Q: What is the target?

A: It is a bacterial transcriptional regulator protein containing an FeoC-type helix-turn-helix domain. The site spans helix, strand and loop, and mixes basic side chains with hydrophobic ones.

Q: Here is the target sequence: MILTDIQVYLEKCGKISLAELALHFQMDANAMRPLLKRLIHKGRIRLMTGEKCTNCCNCASEMIEFYEWVGLSHS

The starting binder is this antibody Fv: VH: QVQLVQSGAEVKKPGASVKVSCKAFGYTFTDHGIHWVRQAPGQGLEWVGWIDPDFGDTRYAQKFQGRVTMTRDTSISTAYMELSRLRSDDTAVYYCARNIPEEPNALGSWGQGTMVTVSS VL: DIQMTQSPSSVSASVGDRVTIACQASQYINILVNWYQQRPGKAPQLLIYKASTLQSGVPSRFSGSGSGTDFTLTINSLQPEDFATYYCQQGYNLGLTFGGGTKLEIK

Predicted structure:
Amino acid sequence: MILTDIQVYLEKCGKISLAELALHFQMDANAMRPLLKRLIHKGRIRLMTGEKCTNCCNCASEMIEFYEWVGLSHS
Amino acid sequence: QVQLVQSGAEVKKPGASVKVSCKAFGYTFTDHGIHWVRQAPGQGLEWVGWIDPDFGDTRYAQKFQGRVTMTRDTSISTAYMELSRLRSDDTAVYYCARNIPEEPNALGSWGQGTMVTVSS
Amino acid sequence: DIQMTQSPSSVSASVGDRVTIACQASQYINILVNWYQQRPGKAPQLLIYKASTLQSGVPSRFSGSGSGTDFTLTINSLQPEDFATYYCQQGYNLGLTFGGGTKLEIK
Repeated sequence: MILTDIQVYLEKCGKISLAELALHFQMDANAMRPLLKRLIHKGRIRLMTGEKCTNCCNCASEMIEFYEWVGLSHS
Repeated sequence: QVQLVQSGAEVKKPGASVKVSCKAFGYTFTDHGIHWVRQAPGQGLEWVGWIDPDFGDTRYAQKFQGRVTMTRDTSISTAYMELSRLRSDDTAVYYCARNIPEEPNALGSWGQGTMVTVSS
Repeated sequence: DIQMTQSPSSVSASVGDRVTIACQASQYINILVNWYQQRPGKAPQLLIYKASTLQSGVPSRFSGSGSGTDFTLTINSLQPEDFATYYCQQGYNLGLTFGGGTKLEIK
């Protein structure tokens, strides 16, 4: 199930940009946003925009849209 | 309009257990996580834990690990928090709260609170 | 655990005053602080999330600022209904923690 796969990957990464998520899953970035919004609503991840992405799995640029895992178990 | 309605006040003896309910209205229950927060009389706020109502996954504050269980019944849009081996310093108002859509750890909707009194 | 130190513990002010409440985190938390208002006998209400974003329906006299470890809540032109206790809360990790609260009393 794609939603579960995205969640597992985000938990592994801790922090990742939308662009890198889209590349990893071979999906259009706009198609991913509704899936990521569901994970935000559930309390699994958060959206950060306008912030420099650091310590991500594969950060490419400043002032980008990225997502962070907010669970306690990923340390 | 989001509304969280909690079960009524409880009086318990030390060593007993309590189970507080939180019924959700005005949104799809499984779409948002539920947090539990308590407040002892005259004291501040203390996070107890969180549940994902869709998958049933939970996270508890370490202080409560082993004494708290959070569950839900999706057929009646209701979350539960059960606290066991009660002691007098568990006397508090227990709130359920839902995160806002914009941020998982910002608590935008709160139940009315359930007073749990533990006394011999 | 991330400790949130809130000051002052109480403040007396007059209607129309500007009031500032400070909150300090024990470690870097980006902008991930939220602010709540609690009236006696009532549940807390979210005022501000992510340091500076006003929750829907909150009057514009409330504002928040800060990043890293130091955060402030400001109430401009204090109104009678603002008499309450205010809490900061870090939302950086699950394991939420709250400041000790600031009781705002009207002179």

How should I read the comparisons?

A: Every structure and outcome here comes from prediction, and none from a measurement. H: and L: mark the binder's heavy and light chains, and residues without a prefix belong to the target. Numbering runs sequentially along each chain, with no antibody scheme. Each round edits the baseline, meaning the best design so far.

Q: Round 1 is H:W50D+H:D57E, both in CDR-H2. How does it fare?

A: The pair is disfavored by the calculation. It trades a large aromatic ring for a small acid and lengthens another acid by one carbon. Neither the start nor this variant has a reliable placement on the target, so contacts cannot explain the result.

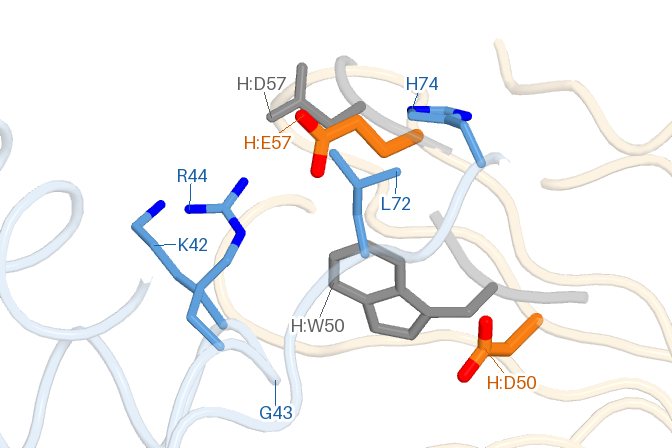
H:W50D+H:D57E is shown with old side chains in gray, new ones in orange, and target Lys42, Gly43, Arg44, Leu72 and His74 in blue. Each close-up shows one of several predicted models, with close polar atoms joined by dashes; some don't hold up in repeat predictions, and the text doesn't count them.

Q: What about H:H32Y+H:P101E in round 2?

A: The prediction is essentially unchanged, and the start remains the baseline. CDR-H1 gets a larger ring, while CDR-H3 exchanges a rigid proline for a flexible acid. The binding mode is still uncertain.

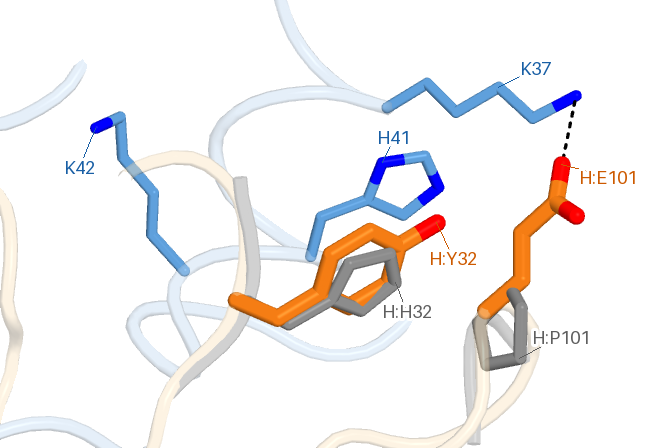
H:H32Y+H:P101E appears with target Lys37, His41 and Lys42.

Q: And round 3, H:D57V?

A: This is a poorer predicted binder. Valine replaces a negative charge in CDR-H2 with a branched hydrocarbon. Losing an acid could matter against a basic site, though there is no dependable pose to support that inference.

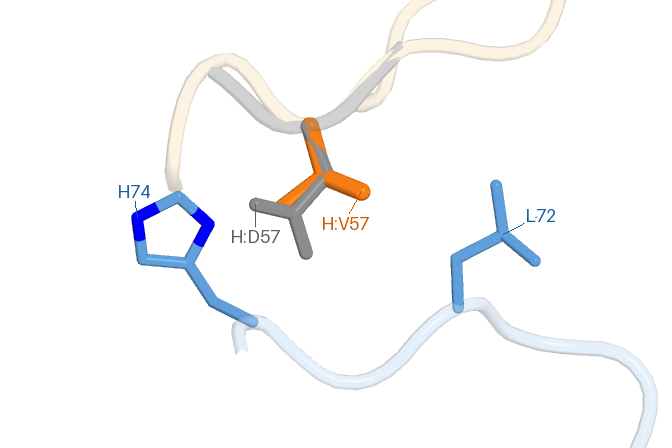
H:D57V is drawn with target Leu72 and His74, the old binder laid onto the new pose.

Q: Round 4 makes H:D52Y in the same loop. What happens?

A: The predicted effect is negative. Another acid goes, this time for a bulky aromatic. With the placement unresolved, I cannot say whether charge or size is responsible.

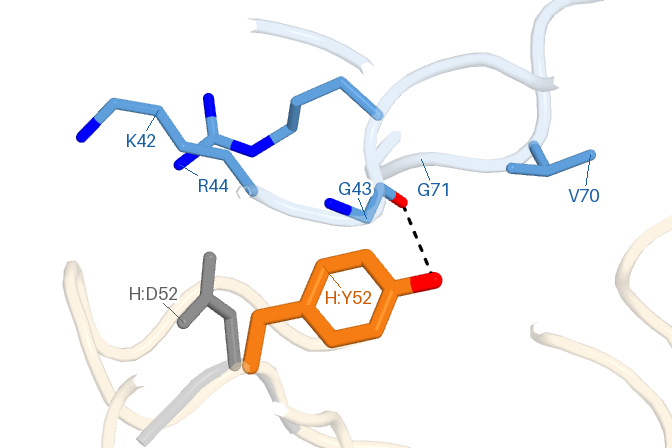
H:D52Y is shown with target Lys42, Arg44 and Val70, the old binder overlaid on the new pose.

Q: How does H:P104Q do in round 5?

A: It is inferior by the score, so the baseline is still the start. Glutamine frees a CDR-H3 backbone that proline restrains, which may loosen the loop, but neither design offers trustworthy contacts.

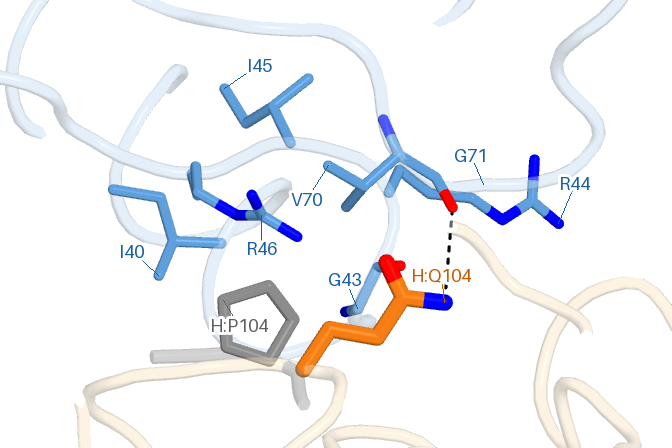
H:P104Q appears with target Gly43, Ile45, Arg46 and Val70.

Q: Round 6 combines H:T30I+H:N105L. What is the result?

A: The combination is favored by the calculation and becomes the baseline. The binder now has a credible pose. In CDR-H1, H:Ile30 makes a backbone hydrogen bond to target Lys42, and in CDR-H3, H:Leu105 rests against Val70. Leucine plausibly suits that hydrophobic neighbor better than a polar asparagine does. The edits arrive together, however, so neither can take the credit alone.

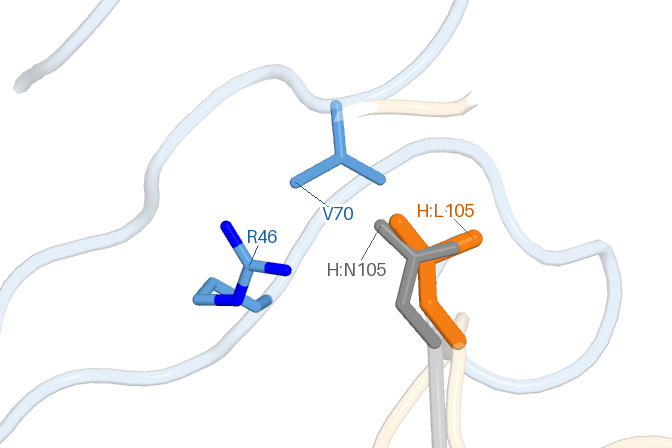
H:N105L is shown with target Arg46 and Val70.

Q: From that baseline, what does H:G33D do in round 7?

A: It is expected to reduce affinity sharply. H:Gly33 in CDR-H1 shares a main-chain hydrogen bond with target His41, and with aspartate the binder no longer settles convincingly. Such a close approach between backbones probably leaves little room for a side chain, particularly a charged one.

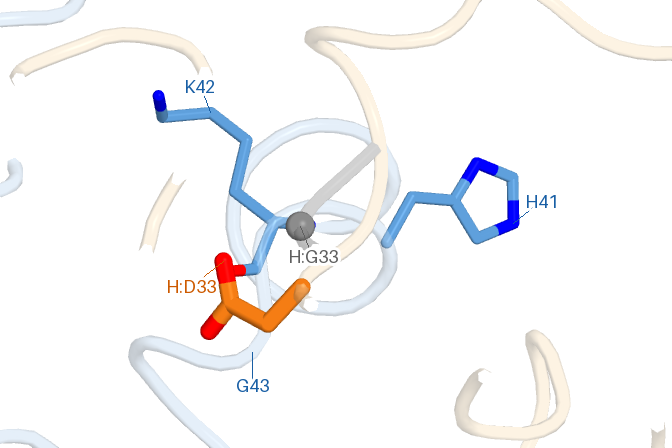
H:G33D appears with target His41, Lys42 and Gly43.

Q: And H:E103D in round 8?

A: The predicted effect is neutral, so H:Glu103 stays. Either acid at this CDR-H3 position forms a salt bridge with target Arg46, suggesting that charge matters more than reach. The variant also gains a hydrogen bond from L:Lys50 to the backbone of Leu47, without a net benefit.

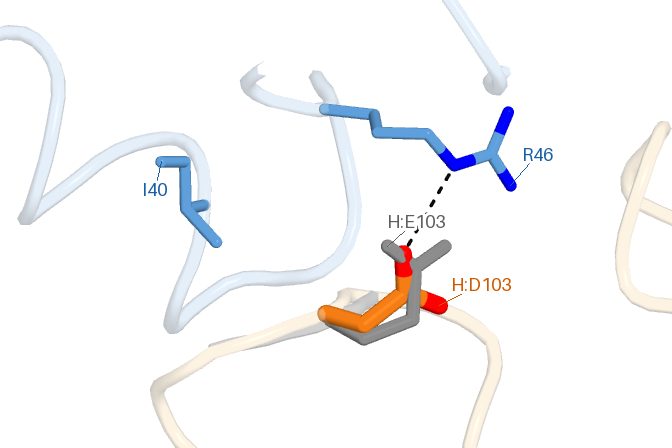
H:E103D is drawn with target Ile40 and Arg46.

Q: Round 9 is H:D57S. How does it compare?

A: The calculation disfavors it. In the baseline, H:Asp57 forms a salt bridge with target Arg44. Serine is small and polar but cannot supply the charge, and the pose becomes uncertain. Together with the earlier valine result, this suggests that the carboxylate is what counts here.

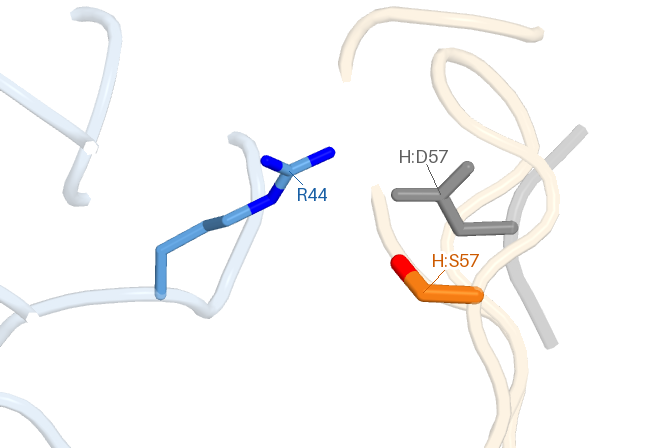
H:D57S is shown with target Arg44.

Q: What comes of H:D54W+H:P104N in round 10?

A: That is a far poorer predicted binder. Beforehand, H:Asp54 in CDR-H2 pairs with the charge of target Lys42, while H:Pro104 nestles against Gly43, Ile45, Arg46 and Val70. Afterward, no reliable placement remains. Removing the salt bridge, adding a bulky ring or disturbing the proline's fit could each contribute.

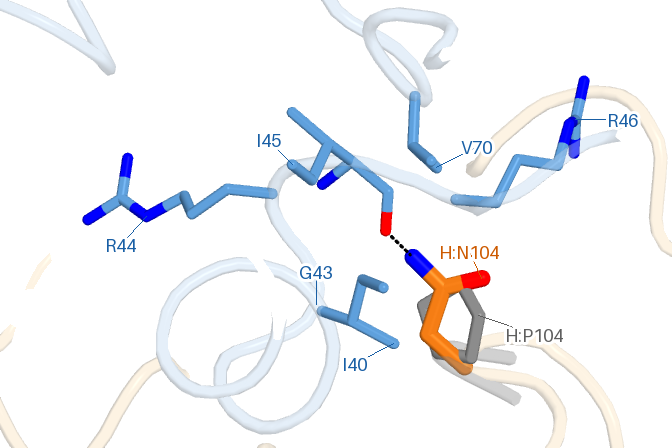
H:P104N appears with target Gly43, Ile45, Arg46 and Val70.

Q: And round 11, H:P101Y+H:P104Q?

A: The predicted effect is strongly negative. H:Pro101 lies against target His41 in the baseline, and replacing both CDR-H3 prolines leaves the binding mode undefined. They may hold the loop in shape as well as touching the target. Glutamine at H:104 is already disfavored in the starting design, so the tyrosine's share is unclear.

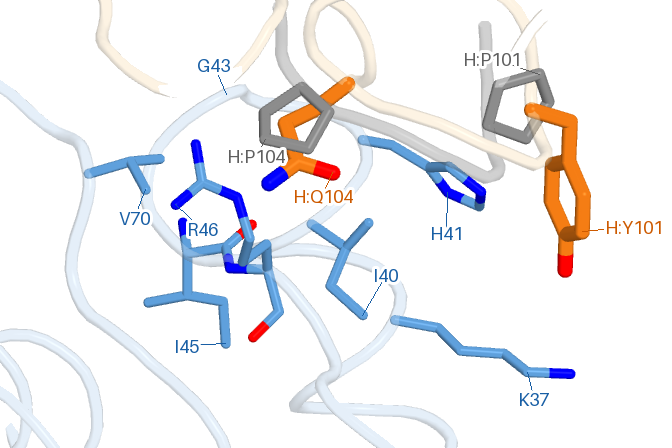
H:P101Y+H:P104Q is drawn with target His41, Gly43, Ile45, Arg46 and Val70.

Q: Round 12 makes H:P104L alone. What does that give?

A: It is markedly inferior by the score. The proline's contacts around target Gly43 and Val70 give way to an uncertain pose, even though leucine is also nonpolar. Since polar and hydrophobic replacements both lose, the position probably depends on proline's compact ring and constrained backbone.

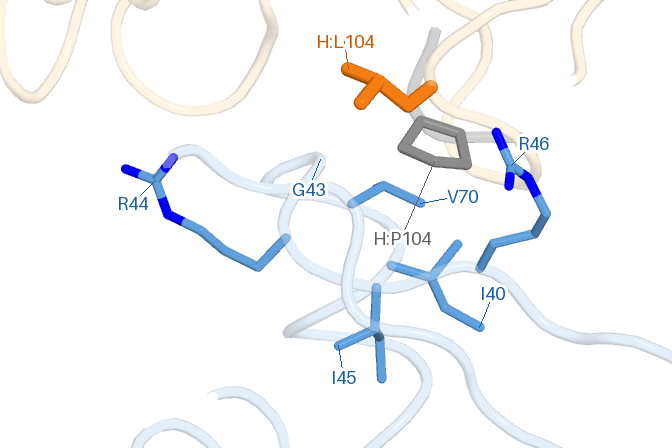
H:P104L is shown with target Gly43, Ile45, Arg46 and Val70.

Q: What about H:H32F in round 13?

A: It is expected to enhance affinity, and it joins the baseline. Both the old and new rings lean on target His41, and the less polar phenyl ring may fit there better. Elsewhere, the hydrogen bond from H:Gly33 to His41 disappears, as do the one from H:Trp50 to the Lys42 backbone and the salt bridge between H:Asp52 and Lys42. The contacts therefore do not fully explain the gain. Tyrosine brings no gain in round 2, but it comes with another edit and a different baseline.

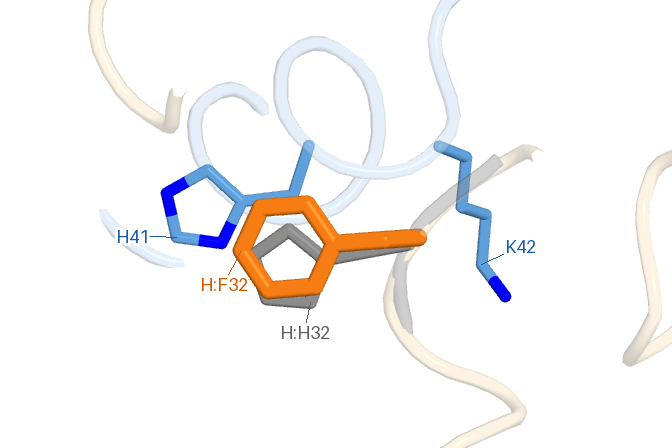
H:H32F appears with target His41 and Lys42.

Q: Round 14 is L:G91R, in the light chain. How does it fare?

A: The calculation strongly disfavors it. L:Gly91 in CDR-L3 uses its backbone to hydrogen-bond with target Arg46, and the arginine variant cannot be placed with confidence. A long, positive side chain beside a target arginine likely brings both crowding and repulsion.

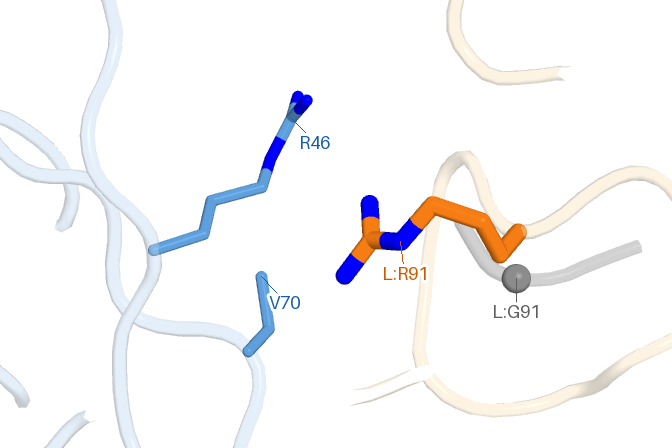
L:G91R is drawn with target Arg46 and Val70.

Q: And H:F55D in round 15?

A: This is a better predicted binder and becomes the baseline. H:Phe55 in CDR-H2 only grazes target Thr4, Gln7 and Arg44, whereas H:Asp55 forms a salt bridge with Arg44. The likely benefit is that an underused hydrophobic ring gives way to a charge that complements the site.

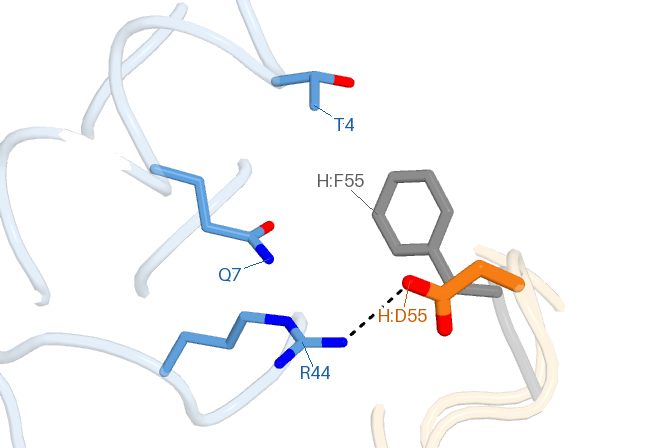
H:F55D is shown with target Thr4, Gln7 and Arg44.

Q: Round 16 pairs H:W50F+L:Y92F. What is the outcome?

A: The pair is expected to reduce affinity and is not kept. H:Trp50 lies against target Arg44, while the smaller phenylalanine merely brushes Lys42, Gly43 and Arg44. In CDR-L3, the backbone hydrogen bond from L:92 to Arg46 survives the loss of the hydroxyl. H:Glu103 gains packing against Arg46, but H:Arg59 loses its contact with Leu72. Reduced coverage of Arg44 is a plausible cause, though neither edit is isolated.

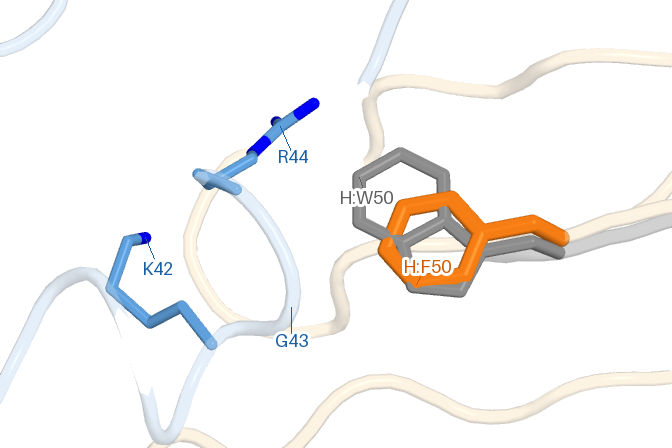
H:W50F appears with target Lys42, Gly43 and Arg44.

Q: Which design ranks highest overall?

A: The baseline from round 15, carrying H:T30I+H:H32F+H:F55D+H:N105L. It is a far better predicted binder than the start, with a moderately confident interface.

Its sequence is: VH: QVQLVQSGAEVKKPGASVKVSCKAFGYTFIDFGIHWVRQAPGQGLEWVGWIDPDDGDTRYAQKFQGRVTMTRDTSISTAYMELSRLRSDDTAVYYCARNIPEEPLALGSWGQGTMVTVSS VL: DIQMTQSPSSVSASVGDRVTIACQASQYINILVNWYQQRPGKAPQLLIYKASTLQSGVPSRFSGSGSGTDFTLTINSLQPEDFATYYCQQGYNLGLTFGGGTKLEIK

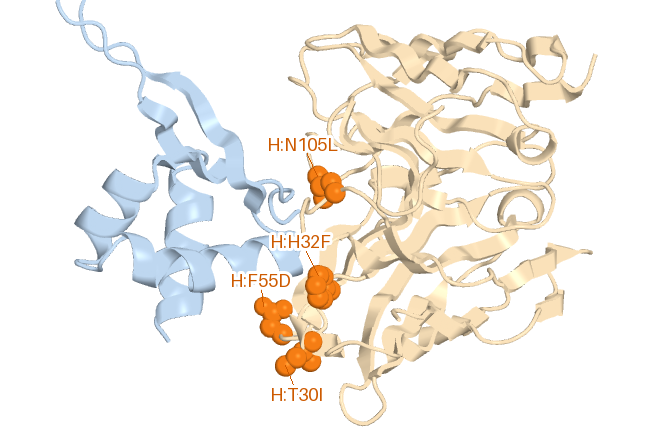
The whole final complex is shown with the target in pale blue, the binder in pale orange, and side chains that differ from the start as orange spheres.

Q: So what does this target want from a binder?

A: The predictions favor acids facing its basic residues. In the final model, H:Asp52, H:Asp55 and H:Asp57 gather around target Arg44, and H:Asp54 pairs with Lys42. Arg46 takes an acid at H:103, where glutamate and aspartate do about equally well.

Around those charges, the predictions favor rings and nonpolar side chains: H:Trp50 against Arg44, H:Phe32 and H:Pro101 against His41, and H:Pro104 and H:Leu105 against Val70. L:Leu94 and H:Arg59 extend the interface to Leu72.

Backbone hydrogen bonds complete the fit. H:Gly33 now bonds to Lys42, L:Gly91 and L:Tyr92 to Arg46, and L:Leu94 to Val70, while H:Asn99 reaches the backbone of His41.

The calculations argue against removing the CDR-H2 acids, replacing H:Pro104 or putting charged side chains on H:Gly33 or L:Gly91. Shrinking H:Trp50 also looks unfavorable, though that evidence comes only from paired edits. Even at this basic site, an added acid seems to help only where it has room and a positive partner within reach.